A proline in a surface loop of Basic blue protein, our target, lay at the heart of the site, with four side chains from a 64-residue helical minibinder gathered around it. Every structure and binding effect described here was computed, not measured.

The target's sequence: MGQERGSAMIWLTLLLCFQSSFAATFMVGDASGWGFGVSNWPNGKSFKAGDVLEFKYNRPNHDVAVVDKEGYESCYVADDAQVFETGDDLITLQQGHNYFVCGFPAHCNNGMKIAVTAT

The starting binder: QTARQRRRRAYRQLQRESYQLRKEYDAKNGPSAEAKAKIRAEINKLQIEAVAKFQAEEKKRQQQ

Structure prediction before any mutation:
Amino acid sequence: MGQERGSAMIWLTLLLCFQSSFAATFMVGDASGWGFGVSNWPNGKSFKAGDVLEFKYNRPNHDVAVVDKEGYESCYVADDAQVFETGDDLITLQQGHNYFVCGFPAHCNNGMKIAVTAT
Amino acid sequence: QTARQRRRRAYRQLQRESYQLRKEYDAKNGPSAEAKAKIRAEINKLQIEAVAKFQAEEKKRQQQ
């Protein structure tokens, strides 16, 4: 009898902890998706580590490269950078600064880049 | 697919060469906003031209 109620308390506690850690998913660029002119999209939004960014675009035209701050500022995608190119990429935010650029030539230089801080 | 692999390889090489060119330019010309804007514009032009050339070569390959 006590173990059944203790077990229910444990499950309720685990359920509450699970819900409090639920990630949010954000569509980068909202309805317009990943493309030129998204650099201001993160402004006014609050992101947490574990949140997911969704990058949606026509597959042959773009990719999504995860870069460091220098890569973001200089639009350089290092050879070992993680690159996604499915057309509907779901990328989990790490704590701190997260930088994403399109690695297609000239695209980042023309504004296809975002910087996101997650707490 | 082989065409996707050739494109990715070509674009990666172009990015490496462009980055090296920017670094060499910055070392010679310093950090002024005018100098940075000039090299960015030149790299953008170079990259657009290189992509057009690559795409033309790919079109020829597909036509044999």

That proline, Pro105, met Tyr11 and Leu14 from the binder's first helix and Gln47 and Val51 from its second. The first helix also reached three of the target's acidic residues: Glu70, Asp79 and Glu85. Each variant was made from the best design so far, which I will call the reference.

## Variant 1: Gln15His/Tyr19Arg

The affinity of Gln15His/Tyr19Arg was estimated to be far lower than that of the starting design. In the first helix, Gln15 had hydrogen-bonded to the backbone of target Gly103, while Tyr19 had bonded to Glu70 and rested against Ser74 and Tyr76. The variant could not be placed reliably, so its contacts were unknown.

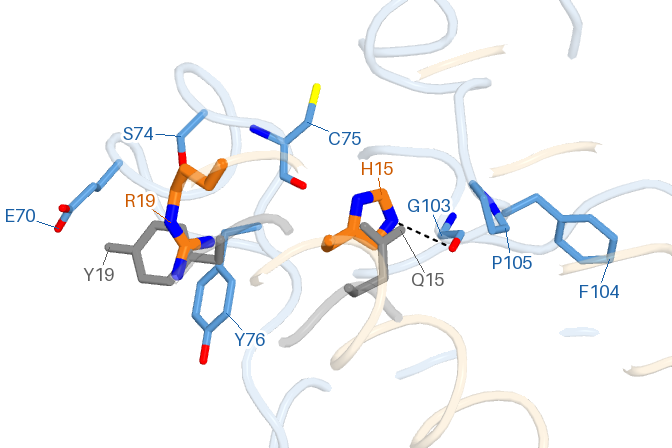
Gln15His/Tyr19Arg, with old side chains in gray, new ones in orange, and target residues including Glu70, Tyr76 and Gly103 in blue. Only one of the repeated predictions is pictured each time, with dashes for its possible hydrogen bonds; the text goes by what most predictions agree on, which may be fewer bonds.

## Variant 2: Gln15Tyr/Tyr19Arg

For Gln15Tyr/Tyr19Arg, the computed verdict was weaker binding. Tyr15 kept the bond to target Gly103 and added packing against Tyr76, Val77, Gly103 and Pro105. Arg19 bonded to target Tyr76 but gave up Glu70 and Ser74, and binder Arg40 lost touch with Asn109. Those losses may have outweighed the gains.

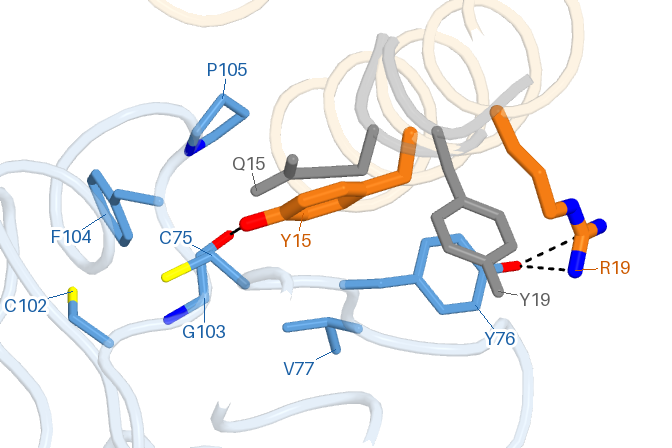
Gln15Tyr/Tyr19Arg beside target Tyr76, Val77, Gly103 and Pro105.

## Variant 3: Arg12Asn/Asn44Gln

With Arg12Asn/Asn44Gln, predicted binding deteriorated sharply. Arg12 had hydrogen-bonded to the backbone of target Asp79, and Asn44, in the second helix, to Asn110. Changing side-chain length could have broken either bond, but there was no dependable structure to check.

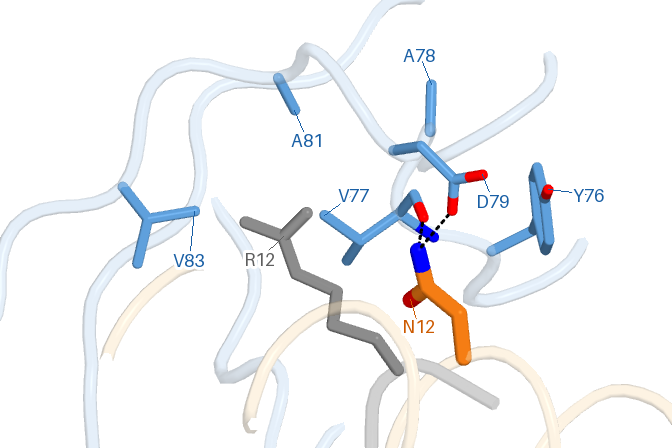
Arg12Asn near target Asp79 and Val83.

## Variant 4: Arg8Met/Tyr11Leu

What happened with Arg8Met/Tyr11Leu was that modelled binding fell steeply, leaving no clear docking. Methionine could not reproduce Arg8's salt bridge to target Glu85, and leucine lacked the broad ring that Tyr11 had laid against Phe104 and Pro105. Either loss might have mattered.

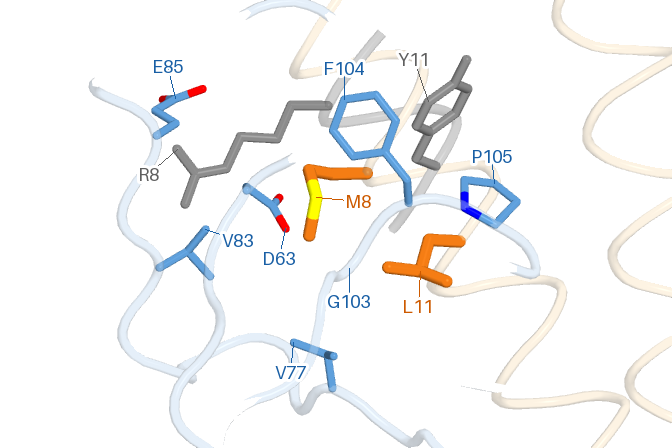
Arg8Met/Tyr11Leu with target Glu85, Phe104 and Pro105.

## Variant 5: Arg12Lys/Tyr19Glu

Arg12Lys/Tyr19Glu appeared to impair predicted binding severely, and the binder's placement became uncertain. Lysine preserved the positive charge near target Asp79. Glutamate, however, removed Tyr19's ring and offered an acid to the already acidic Glu70, a plausible source of repulsion.

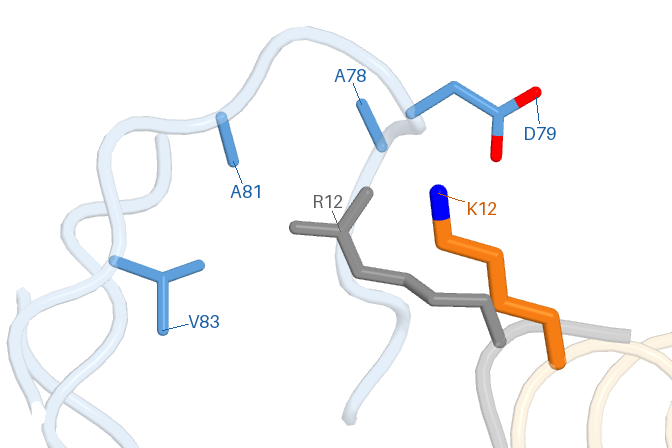
Arg12Lys near target Ala78, Asp79 and Val83.

## Variant 6: Arg4Gln/Gln47Phe

According to the prediction, Arg4Gln/Gln47Phe bound far worse than the reference. Arg4 had formed a salt bridge with target Glu85, despite the like charge of target Arg59 nearby. Gln47 had touched Pro105 and hydrogen-bonded to the Ala106 backbone. No convincing complex emerged, perhaps because the replacements could supply neither bridge nor bond.

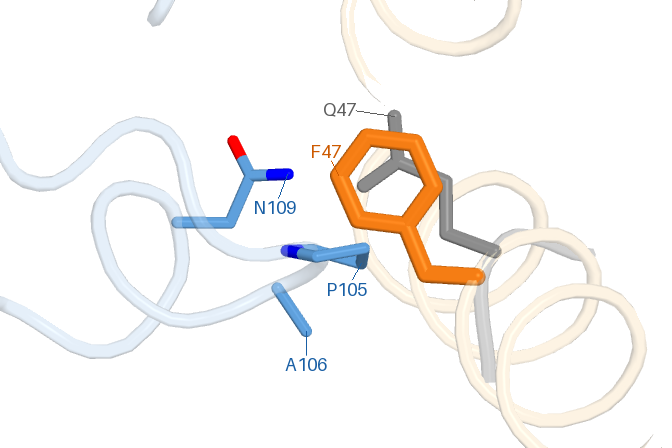
Gln47Phe beside target Pro105, Ala106 and Asn109.

## Variant 7: Gln15His/Arg22Lys

The affinity of Gln15His/Arg22Lys was estimated to be far higher, making it the new reference. His15 nestled against target Tyr76, Val77 and Gly103 and hydrogen-bonded to the backbones of both Val77 and Gly103. Its compact ring, with two nitrogens, seemed suited to bridging these loops. Further along the helix, Lys22 settled against target Ser74, where arginine had only grazed Ser74 and Asn109.

Neither replacement was tested alone, so the credit belonged to the pair. Histidine had also featured in the first variant, which suggested that Tyr19Arg had been the burden there.

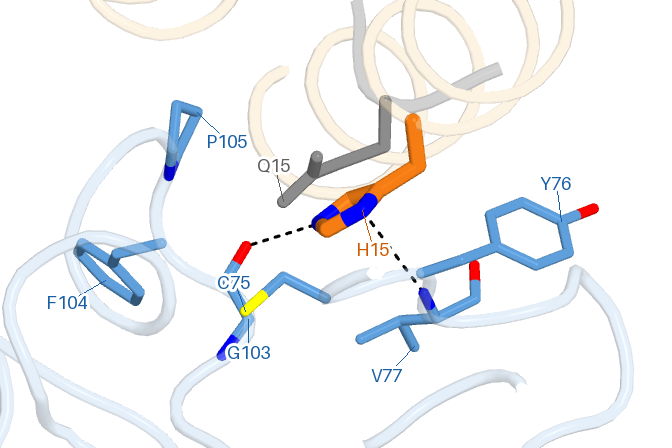
Gln15His among target Tyr76, Val77 and Gly103.

## Variant 8: Arg4Asn/His15Ile

Arg4Asn/His15Ile was computed to be strongly destabilizing for binding, with no trustworthy placement. Isoleucine's side chain could make neither of histidine's hydrogen bonds, and asparagine lacked the charge that had paired Arg4 with target Glu85. Both changes may have contributed.

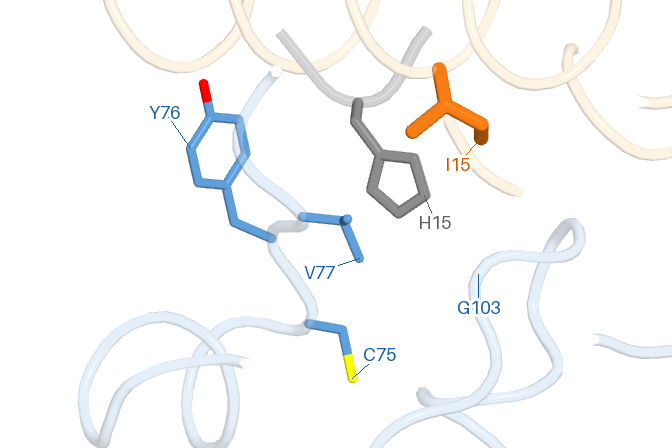
His15Ile beside target Tyr76, Val77 and Gly103.

## Variant 9: His15Tyr/Tyr19Arg

For His15Tyr/Tyr19Arg, binding was expected to deteriorate greatly. Tyr15 and Arg19 had docked in the second variant, but here, alongside Lys22, they gave no reliable arrangement. Giving up both histidine's bridge and Tyr19's bond to target Glu70 was a likely cost.

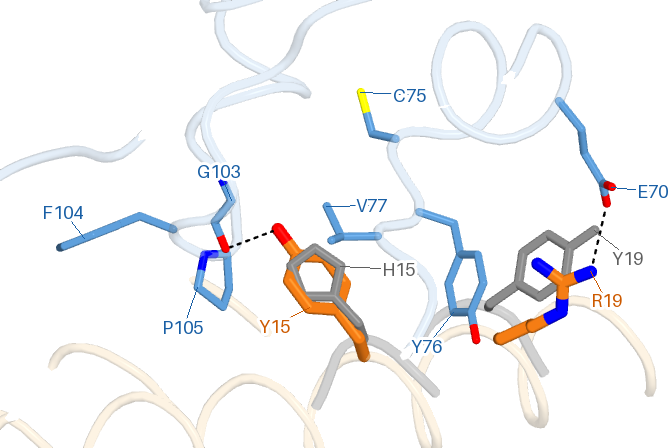
His15Tyr/Tyr19Arg with target Glu70, Tyr76, Val77 and Gly103.

## Variant 10: His15Val/Arg40Tyr

With His15Val/Arg40Tyr, predicted binding went down a long way. Valine, short and nonpolar, had no means of replacing histidine's bonds. In the second helix, Arg40 had leaned on target Asn109 and bonded to its backbone. The model was too uncertain to show whether tyrosine could do likewise.

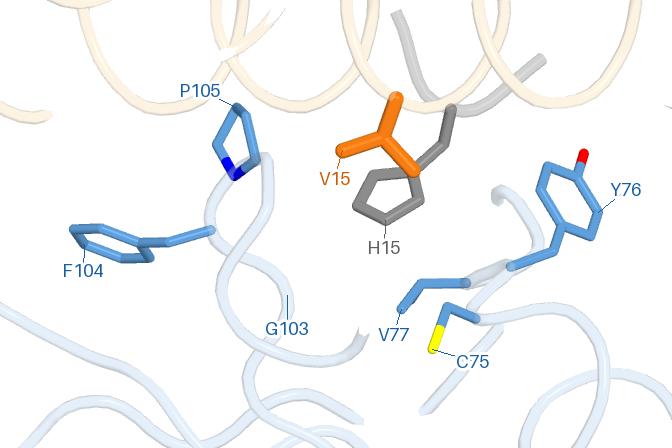
His15Val near target Tyr76, Val77 and Gly103.

## Variant 11: His15Tyr/Arg40Asn

His15Tyr/Arg40Asn appeared to weaken modelled binding greatly. Tyr15 kept histidine's packing partners and bonded to the backbones of target Gly103 and Phe104, but no longer Val77, so both bonds went to one loop. The shorter Asn40 made no lasting contact. Losing the bridge, the hold on target Asn109, or both could have explained the drop.

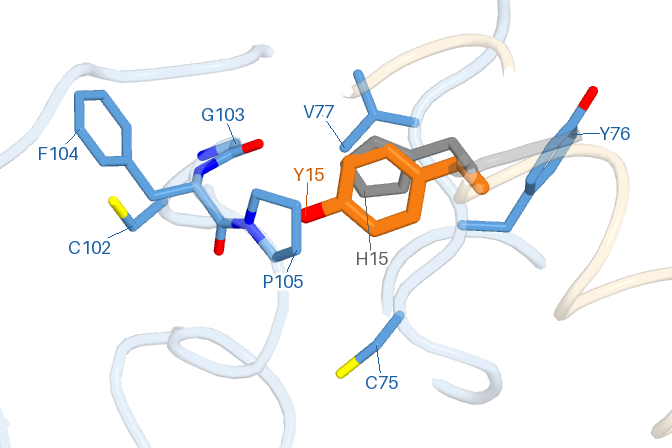
His15Tyr among target Tyr76, Val77, Gly103 and Phe104.

## Variant 12: Arg9Glu/Arg40Lys

According to the prediction, Arg9Glu/Arg40Lys bound better, and it became the reference, with His15 and Lys22 retained. The contacts did not explain the gain: Lys40 held target Asn109 as arginine had, and binder position 9 had no stable partner before or after. Possibly glutamate eased repulsion within the arginine-rich first helix.

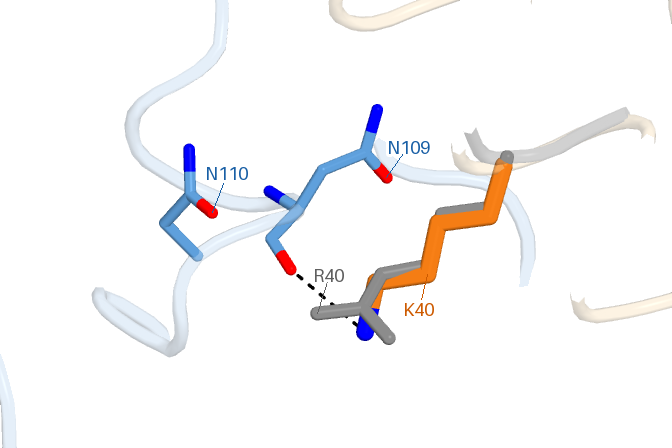
Arg40Lys beside target Asn109 and Asn110.

## Variant 13: Leu14His/Arg16Tyr

The estimated affinity of Leu14His/Arg16Tyr was far below that of the reference, and its docking was unresolved. Leu14 had given target Pro105 a nonpolar surface, which polar histidine probably matched poorly. Tyrosine, being uncharged, could not maintain Arg16's salt bridge to Asp79.

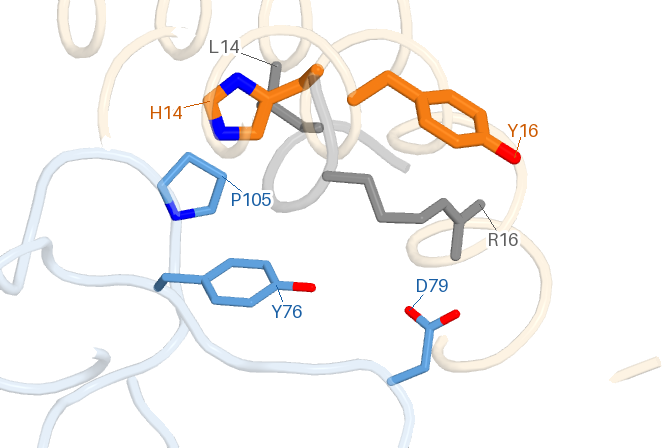
Leu14His/Arg16Tyr laid onto the earlier design's pose, with target Tyr76, Asp79 and Pro105.

## Variant 14: Arg12Lys/Tyr19Glu

For Arg12Lys/Tyr19Glu, tried now on the updated reference, the computed verdict was a large loss of binding. Again no credible complex formed. Arg12 by now only brushed target Asp79, so suspicion fell mainly on the loss of Tyr19, which had engaged Glu70, Ser74 and Tyr76.

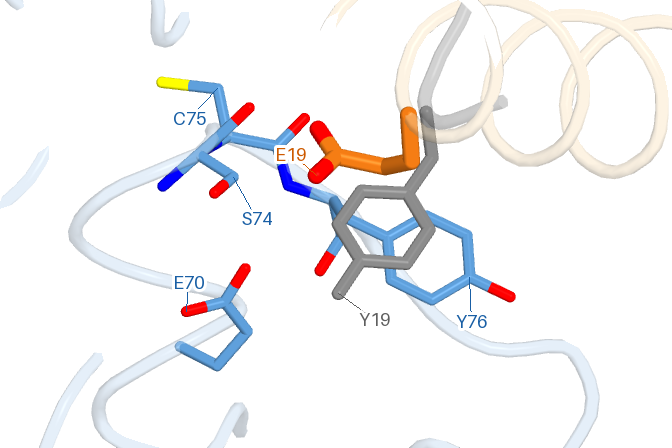
Tyr19Glu overlaid on the earlier design's pose, near target Glu70, Ser74 and Tyr76.

## Variant 15: Tyr19Glu/Pro31Ile

With Tyr19Glu/Pro31Ile, predicted binding deteriorated drastically, and the binder found no definite position. Pro31 had sat in a binder loop without a steady target contact, although replacing it might have disturbed the fold. Glu19 had now fared badly with two different partners, strengthening the case against an acid facing target Glu70.

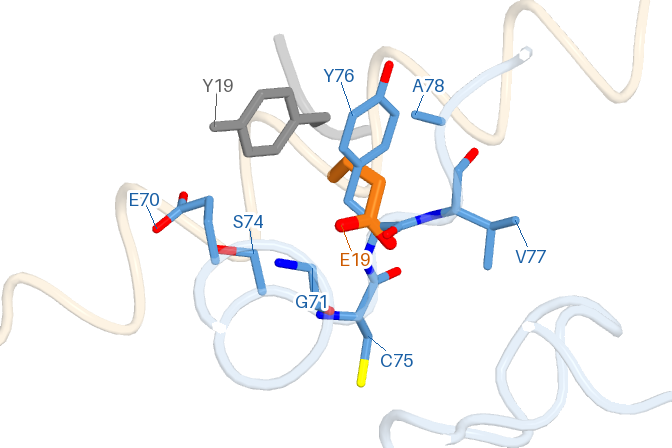
Tyr19Glu placed on the earlier design's pose, beside target Glu70, Gly71, Ser74 and Tyr76.

## Variant 16: His15Arg/Val51Lys

What happened with His15Arg/Val51Lys was that computed binding plunged. Arginine may have been too long for histidine's niche, while lysine put a charge where Val51 had made nonpolar contact with target Pro105. Without a reliable structure, both explanations remained conjecture.

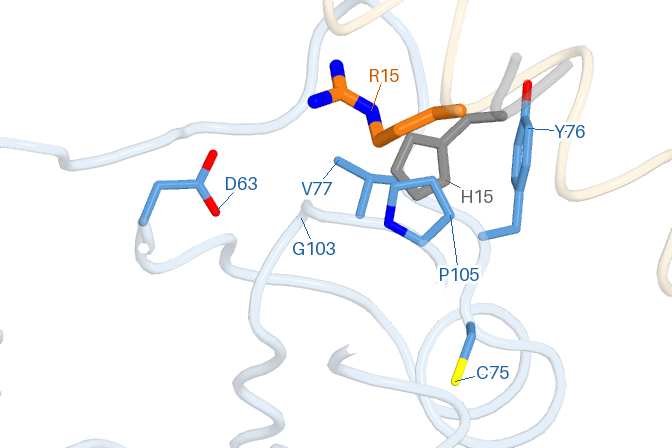
His15Arg among target Asp63, Tyr76, Val77 and Gly103.

## Variant 17: Arg7Pro/Ile43Met

Arg7Pro/Ile43Met appeared to damage predicted binding badly, leaving the interface undefined. Arg7 had paired with target Glu85 and lain against Phe104; proline probably sacrificed both contacts and distorted the helix. Ile43, in the second helix, had scarcely reached target Asn109, making its replacement the less likely cause.

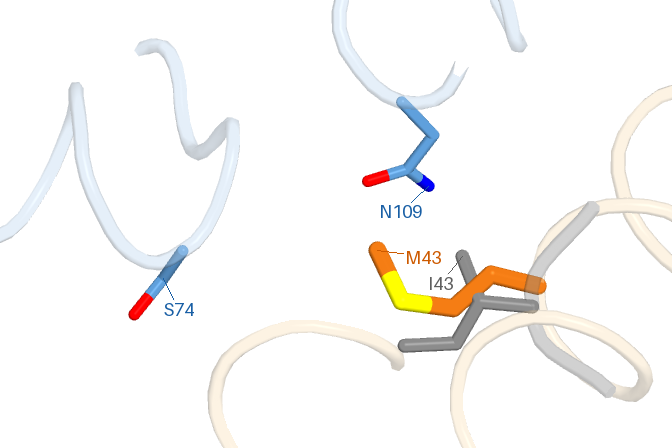
Ile43Met superimposed on the earlier design's pose, with target Ser74 and Asn109.

## Variant 18: Arg4Lys/Arg16Lys

According to the prediction, Arg4Lys/Arg16Lys bound worse than the reference. Lys4 still touched target Glu85 but lost the salt bridge. Lys16 kept its bridge to Asp79, and binder Arg12 gained one there, but His15 lost its bond to Val77. Preserving charge apparently did not preserve the geometry afforded by arginine's longer, forked side chain.

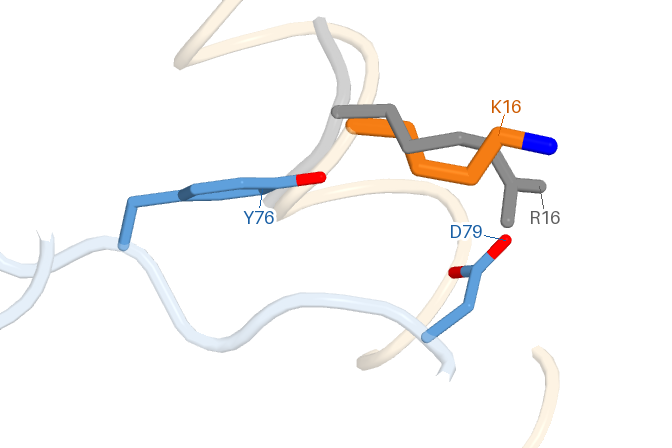
Arg16Lys beside target Tyr76 and Asp79.

## What the target wanted

The best design was variant 12, carrying Arg9Glu/Gln15His/Arg22Lys/Arg40Lys. It had a confidently modelled interface and was predicted to bind far better than the start.

Its sequence: QTARQRRREAYRQLHRESYQLKKEYDAKNGPSAEAKAKIKAEINKLQIEAVAKFQAEEKKRQQQ

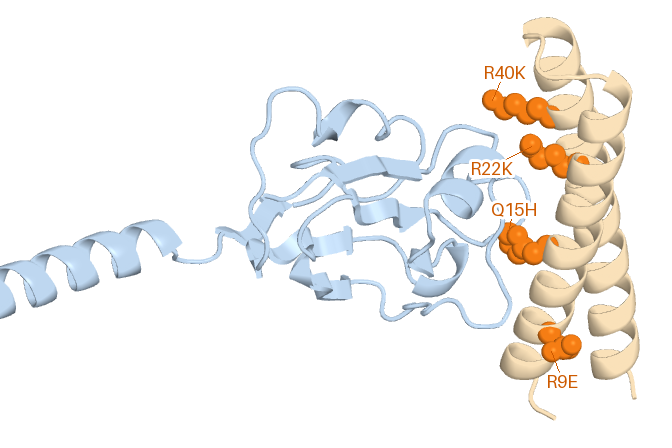
The whole final complex, with the target in pale blue, the binder in pale orange and the changed side chains as orange spheres.

The predictions favored a binder that surrounded target Pro105 with uncharged side chains: aromatic Tyr11, nonpolar Leu14 and Val51, and Gln47, whose amide also bonded to the Ala106 backbone. They favored histidine at binder position 15, linking the backbones of target Val77 and Gly103, and tyrosine at 19, combining ring packing with a hydrogen bond to Glu70. Around these, binder Arg4 and Arg7 formed salt bridges to Glu85, Arg8 packed alongside, and Arg16 paired with Asp79. Lysines at 22 and 40 had the reach to meet target Ser74 and Asn109.

Because replacements always came in pairs, each single-position preference remained an inference. With that caution, the predictions argued against exchanging His15, putting either charge at 19, making 14 or 51 polar, swapping Gln47's amide for a ring, introducing proline into the first helix, or removing the arginines that faced the target's acids.